The target is an ERCC4 domain-containing protein from Nitratifractor, possibly a single domain of it.

Target sequence: MPVIAEGTPPTRLVFTFPEDWRVSKFDASSFYRDRVQWLEGMKAVDILAAHDDLLQLIEIKDFRGHSRQNLAKQQNGRLLNDVAKKFVDTFAAMIGAKRLGLEEFAPFYTLLCTREEAKVEVILFLERDLSEKALRHYKLTLADLTLKLRHLMSAYNVRCRVLDRRHLPASTPWKVK

Starting binder sequence: GGGDDDDDDFSDEELYRLHRQLLRVKRRARRELREAEADPDADEDELEEMEDLVHDLEFFDEDLDDLR

In silico complex, binder last:
């Protein structure tokens, strides 16, 4: 079963995918580090995941334990713009991987660029320290973030999700702990 | 503070801000649902998700009124 870890103990997030999924820790790949990043400012998502006709790009933002700095980023709307740019930069990198014929990324760029019926989902996985008061209206907060992300990504015909461990749909095939 | 009711109460100003946010989010969600319904290429799963989102926001509106 593919496993991707993000962060360090004791707060490390561990994503576990079903065995028939193709998964890449993209921002740690040699292609991203040694080729894509030569253009200053290019970013990438954390995880590429593919199964059948579904491609998921997952960006992880773990703000637990950094409340003052994290609050400023979230309040200014810069979070969603920065996350959207990571998704778009990853699209550009996949075009590059396709043109270079990189077999490592073929499952991902084929779904993004070639399969017209493929569904592309961009996922912000957002972990925060939430008070009980914040939890009482958090569904509204997630809806607001999701709709804003959908707006920013409207040119790309993608599905947008903003998730965390407490708000992971039961139908989700992978797990996070 | 300490226990299970610490800082749970919403001030009138907080409730007002939450209500304004809810109205903006509902208006936007309804607009996106209408656009998806009008799109002949719309994915049926996306339509269902948007319908569920609008439903959840209407339900939250009732919960917000109960906080007063």

All structures and binding outcomes here are predictions from modeled complexes, not measurements.

## Design 1: A29D/L53Y

Ala29, in the binder's first helix, grazes the target's Leu147, while Leu53, in the second, packs against Ala143 and Leu147. With A29D/L53Y, predicted binding comes out about equal to that of the starting design, our first reference, which stays.

The binder sits differently, however. Asp29 has no steady partner, and Tyr53 lies against the target's Lys133, Ala134 and His137, hydrogen bonding to the histidine. These contacts may offset those lost.

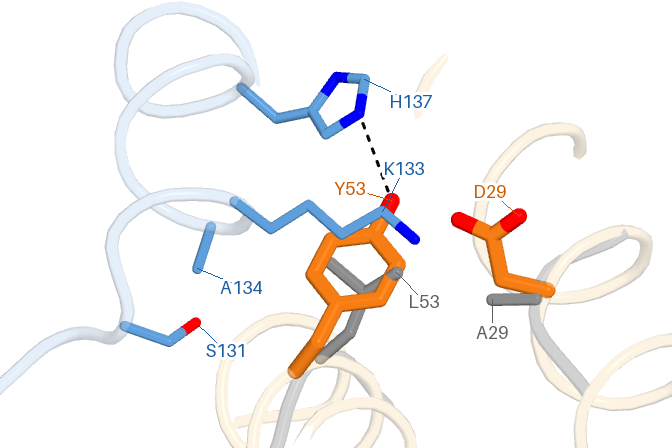
A29D/L53Y near target Ser131, Lys133, Ala134 and His137, with old side chains gray, new ones orange and target residues blue. Throughout, dashed lines are the polar contacts of just the one model drawn; the text goes by what most predictions agree on, which may be fewer bonds.

## Design 2: E32R

Glu32, in the first helix, forms a salt bridge with the target's Arg150. With E32R, the modeled association seems to deteriorate sharply, and no reliable pose emerges. The substitution probably removes an important attraction and sets two positive charges against each other.

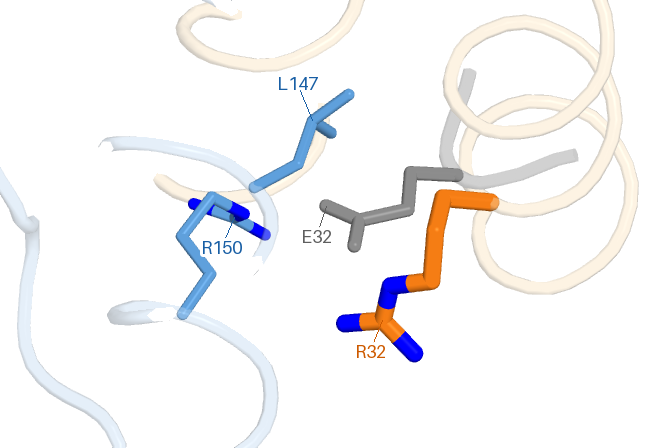
E32R with target Leu147 and Arg150.

## Design 3: R28L

One turn earlier, Arg28 rests against the target's Leu147 and His151. R28L is predicted to be a wash, so the reference stands. Leu28 only brushes Leu147, suggesting that the arginine's packing contributes little.

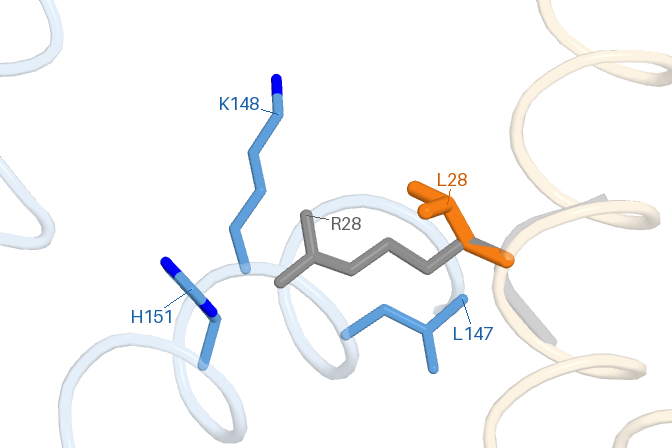
R28L with target Leu147, Lys148 and His151.

## Design 4: F60R

Phe60, in the second helix, packs against the target's His137 and Leu140. With F60R, predicted binding comes out weaker than for the reference. The binder's placement becomes uncertain, perhaps because a charged group suits this largely nonpolar contact poorly.

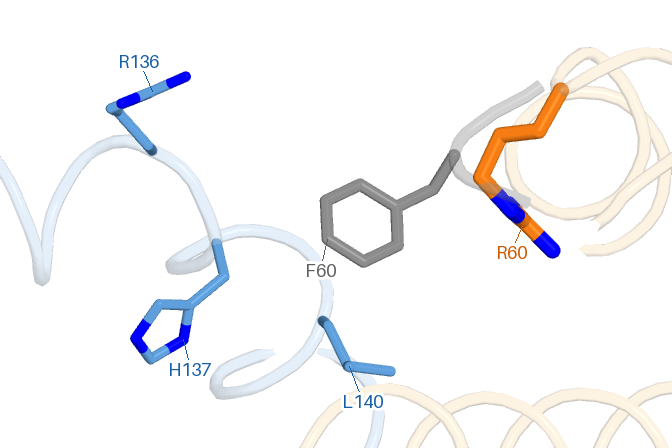
F60R overlaid on the earlier pose, with target Arg136, His137 and Leu140.

## Design 5: E14R

Glu14, early in the first helix, pairs with the target's Lys133. With E14R, the modeled association seems to weaken greatly, leaving no dependable pose. Reversing the charge likely turns a salt bridge into repulsion.

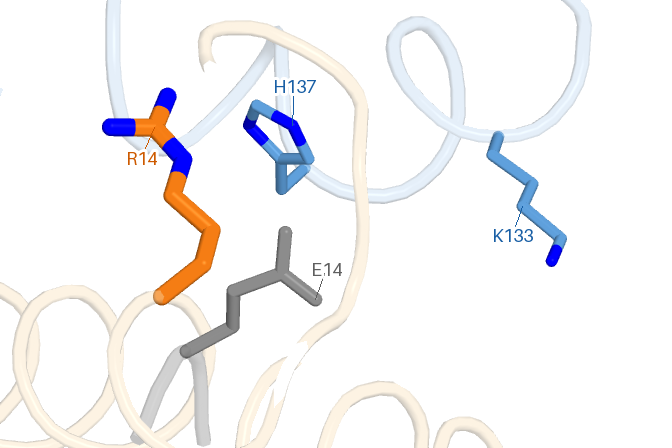
E14R with target Lys133 and His137.

## Design 6: F60I

This substitution replaces the ring that lies against the target's His137 and Leu140 with a branched hydrocarbon. F60I is a probable wash in the predictions and is not kept. Ile60 packs against the target's Lys139 and Leu140, so a nonpolar side chain appears sufficient even without a ring.

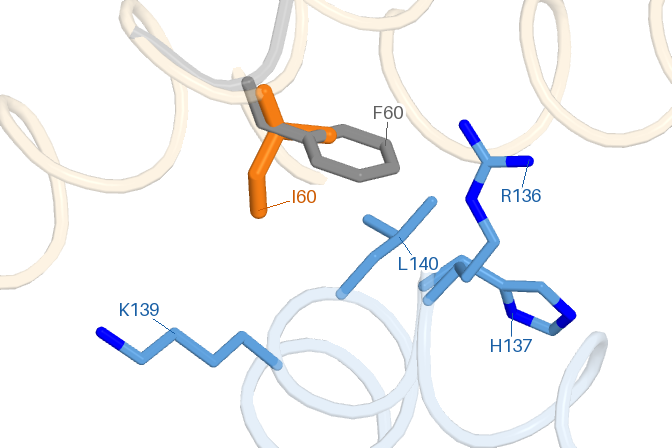
F60I with target Arg136, His137, Lys139 and Leu140.

## Design 7: D8S/L57N

Asp8, in the binder's opening loop, makes a backbone hydrogen bond to the target's Arg136. Leu57, in the second helix, lightly touches Leu140 and Ala143 of the target. With D8S/L57N, predicted binding comes out far weaker than for the reference, with no trustworthy pose. Losing a negative charge near arginine could be responsible, as could putting an amide beside a nonpolar patch.

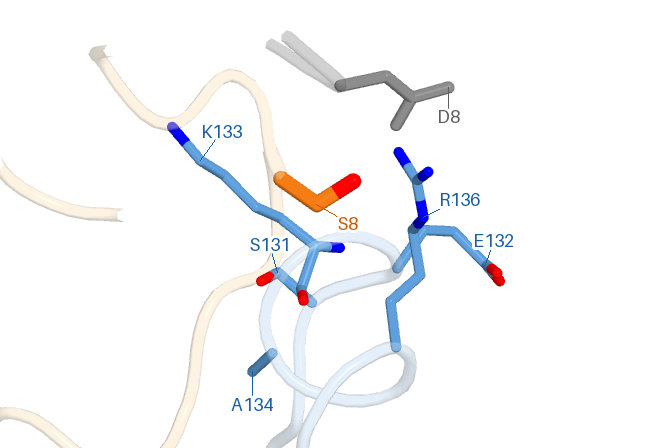
D8S overlaid on the earlier pose, with target Ser131, Glu132, Lys133, Ala134 and Arg136.

## Design 8: F60D

Here a short acid replaces Phe60, which covers the target's His137 and Leu140. With F60D, the modeled association seems to deteriorate badly, and the pose is unresolved. Both charges have now fared worse than isoleucine, suggesting that this spot needs hydrophobic packing despite the basic residues nearby.

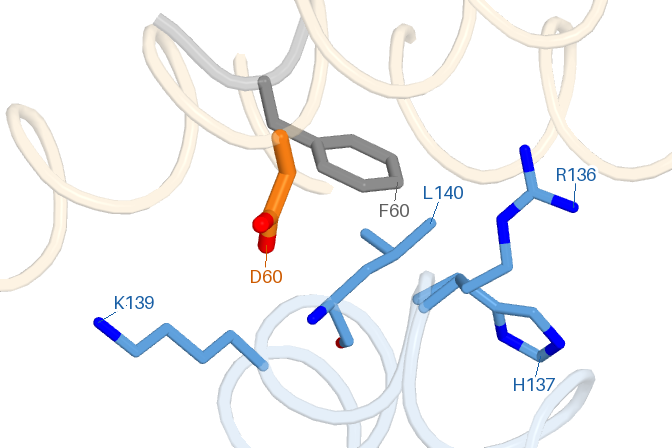
F60D with target Arg136, His137, Lys139 and Leu140.

## Design 9: L53M

Leu53 sits against the target's Ala143 and Leu147. L53M is a probable improvement in predicted binding and becomes the reference.

Met53 keeps both contacts and also reaches the target's Thr146. Elsewhere, the binder's Glu32 now packs against Leu147, and its Asp56 gains packing and a salt bridge with Lys139. A flexible, unbranched side chain may let the helices settle together more closely.

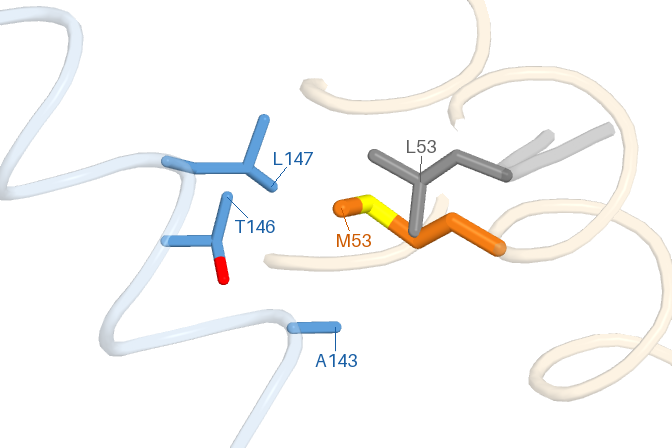
L53M with target Ala143, Thr146 and Leu147.

## Design 10: D43Q

Asp43, in the loop between the binder's helices, forms salt bridges with Lys119 and Arg159 on the target's strands. With D43Q, predicted binding comes out level with the reference, which is retained.

Gln43 only skims those residues, while the binder's Leu67 gains packing against Arg136. The bridges seem dispensable, perhaps because water competes for them.

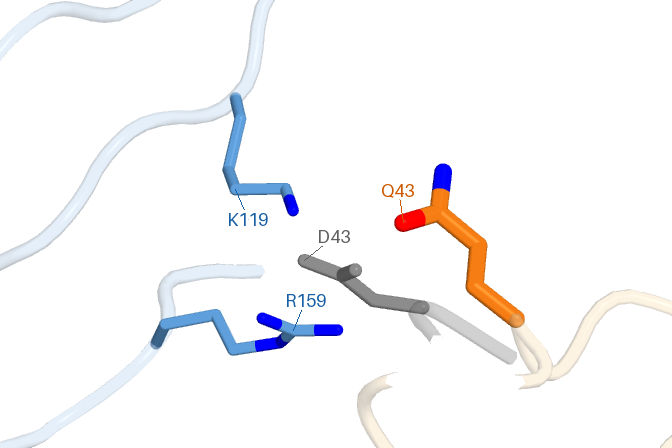
D43Q with target Lys119 and Arg159.

## Design 11: E32N

Glu32 now both packs against the target's Leu147 and pairs with Arg150. With E32N, the modeled association seems to fall off steeply, and no convincing pose remains. Since a neutral amide fares badly too, repulsion is probably not the whole story: glutamate's charge, and possibly its reach, appear to matter.

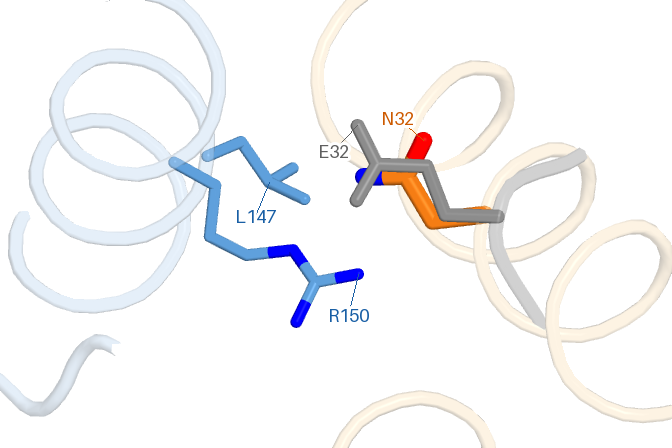
E32N overlaid on the earlier pose, with target Leu147 and Arg150.

## Design 12: D7P/L22N

Asp7, in the opening loop, grazes the target's Lys133, and Leu22, in the first helix, packs against Leu140. D7P/L22N is predicted to improve binding, and both substitutions join L53M in the reference.

Pro7 brushes the target's Arg136, and Asn22 still meets Leu140. The binder loses Asp8's backbone hydrogen bond to Arg136 and Glu32's packing against Leu147, so the contacts do not explain the gain. Proline might stiffen the loop, but neither substitution is tested alone.

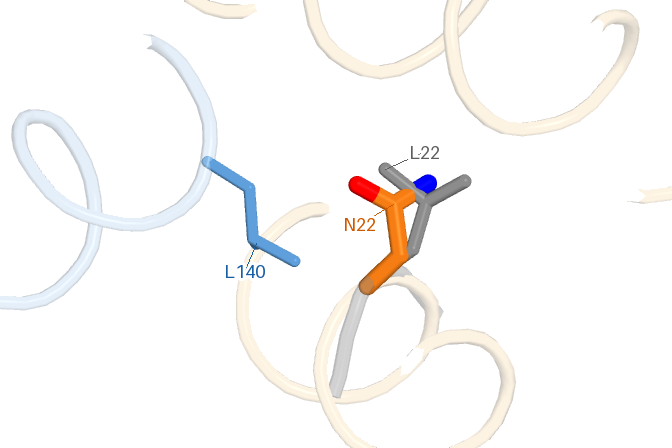
L22N with target Leu140.

## Design 13: L67E

Leu67, near the binder's C-terminus, makes only slight contact with the target's Arg136. With L67E, predicted binding comes out about the same, leaving the reference in place.

Glu67 forms a salt bridge with Arg136, and the binder's Pro7 and Asp8 gain backbone hydrogen bonds to Lys133 and Arg136, respectively. Such peripheral polar contacts may barely repay the cost of shedding water.

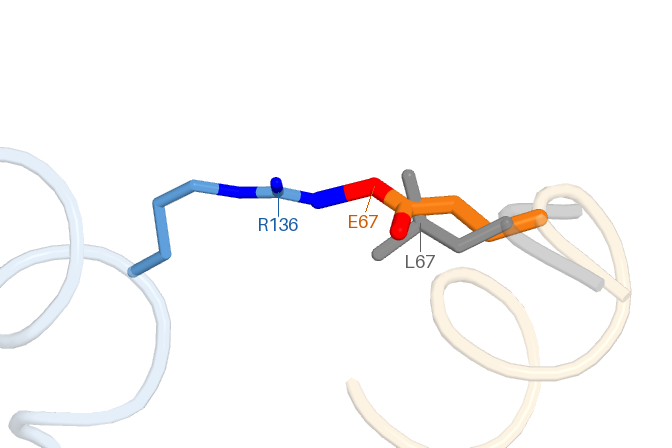
L67E with target Arg136.

## Design 14: D45N/M50T

Both positions lie in the second helix, where Asp45 grazes the target's Arg159 and Met50 its Leu147 and Arg150. With D45N/M50T, the modeled association seems to hold, and the reference is unchanged.

Asn45 remains marginal, while Thr50 hydrogen bonds to Arg150. The binder's Glu32 and Glu46 gain packing against Leu147 and Arg150, respectively, but its Glu49 loses a salt bridge with Arg159. Gains and losses plausibly cancel.

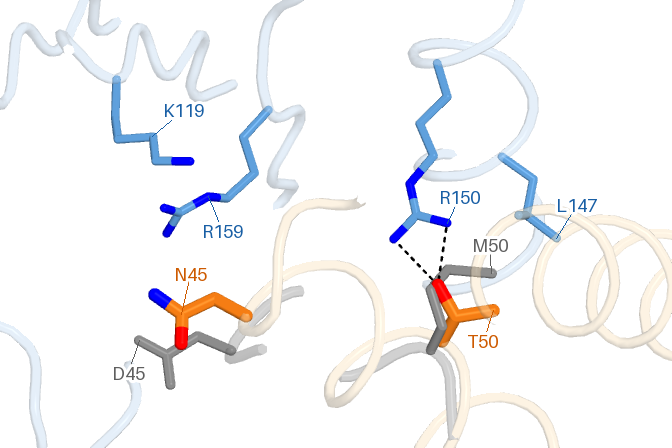
D45N/M50T with target Lys119, Leu147, Arg150 and Arg159.

## Design 15: D8G

In the current reference, Asp8 forms a salt bridge with the target's Arg136. D8G is a probable impairment of predicted binding. Gly8 hardly touches the arginine, and may also loosen the loop. Lost charge could likewise account for part of the D8S/L57N result.

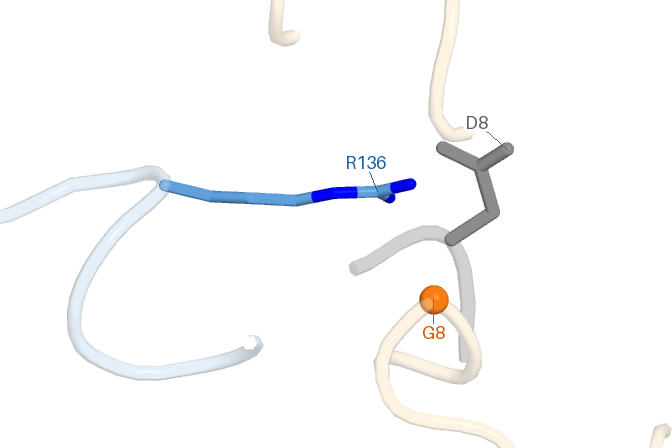
D8G with target Arg136.

## Design 16: L67F

An aromatic ring replaces Leu67, which just brushes the target's Arg136. With L67F, predicted binding comes out weaker than for the reference. The binder adopts another pose, with Phe67 against the target's Leu147 and Lys148. The ring may encourage an alternative, less favorable fit.

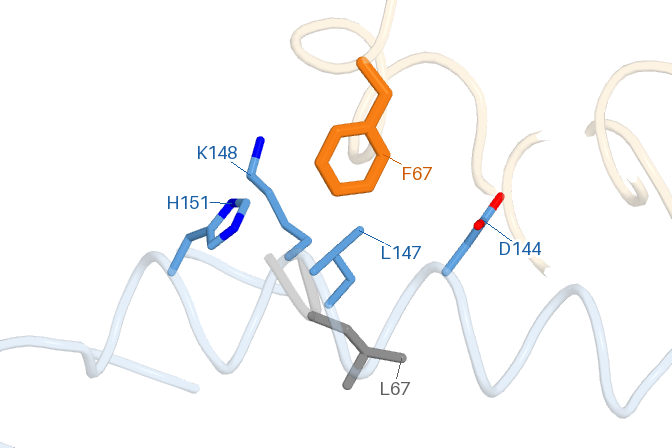
L67F with target Asp144, Leu147, Lys148 and His151, the old binder overlaid on the new pose.

## Design 17: Q21H/N22Q

Gln21 and Asn22, in the first helix, both pack against the target's Leu140, and Gln21 also hydrogen bonds to Asp144. With Q21H/N22Q, the modeled association seems to deteriorate.

The pose shifts. Both new residues still meet Leu140, and Gln22 hydrogen bonds to the target's Thr141, but His21 lacks the bond to Asp144. That loss may contribute, though the two substitutions cannot be separated.

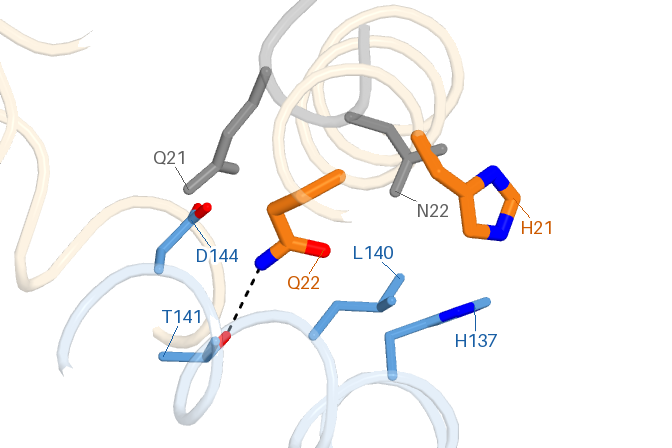
Q21H/N22Q with target His137, Leu140, Thr141 and Asp144.

## What the predictions favor

The best binder is design 12, carrying D7P/L22N/L53M. It has a confidently modeled interface and is predicted to bind far better than the starting design.

Final binder sequence: GGGDDDPDDFSDEELYRLHRQNLRVKRRARRELREAEADPDADEDELEEMEDMVHDLEFFDEDLDDLR

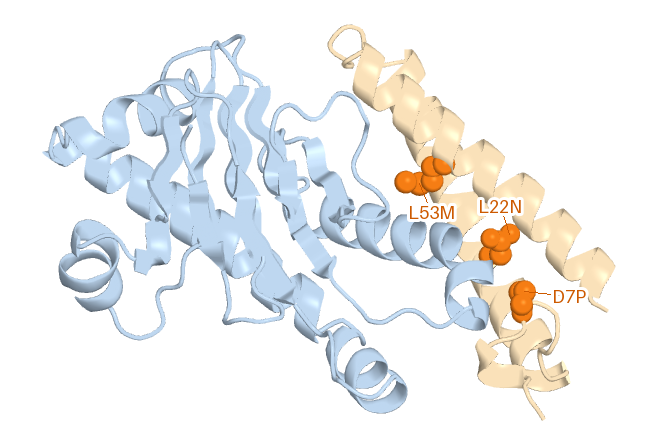
The final complex, with the target pale blue, the binder pale orange and side chains that differ from the start as orange spheres.

The predictions favor nonpolar packing along the target's helix, flanked by acids facing its basic residues. The binder's Met53 suits the patch at Ala143, Thr146 and Leu147, and position 60 needs a hydrophobic side chain, phenylalanine or isoleucine, against Leu140. The binder's Phe10, Leu18, Val25 and Leu57 extend this packing, though none is varied alone. Its Gln21 adds a hydrogen bond to Asp144 that may be worth preserving.

The acids with the clearest support are the binder's Glu32, Glu14 and Asp8, facing the target's Arg150, Lys133 and Arg136, respectively. Binder positions 28 and 43 are more forgiving, and an extra salt bridge from position 67 brings no predicted gain. The changes to avoid are a positive charge at 14 or 32, removal of the acid at 8 or 32, either charge at 60, and phenylalanine at 67.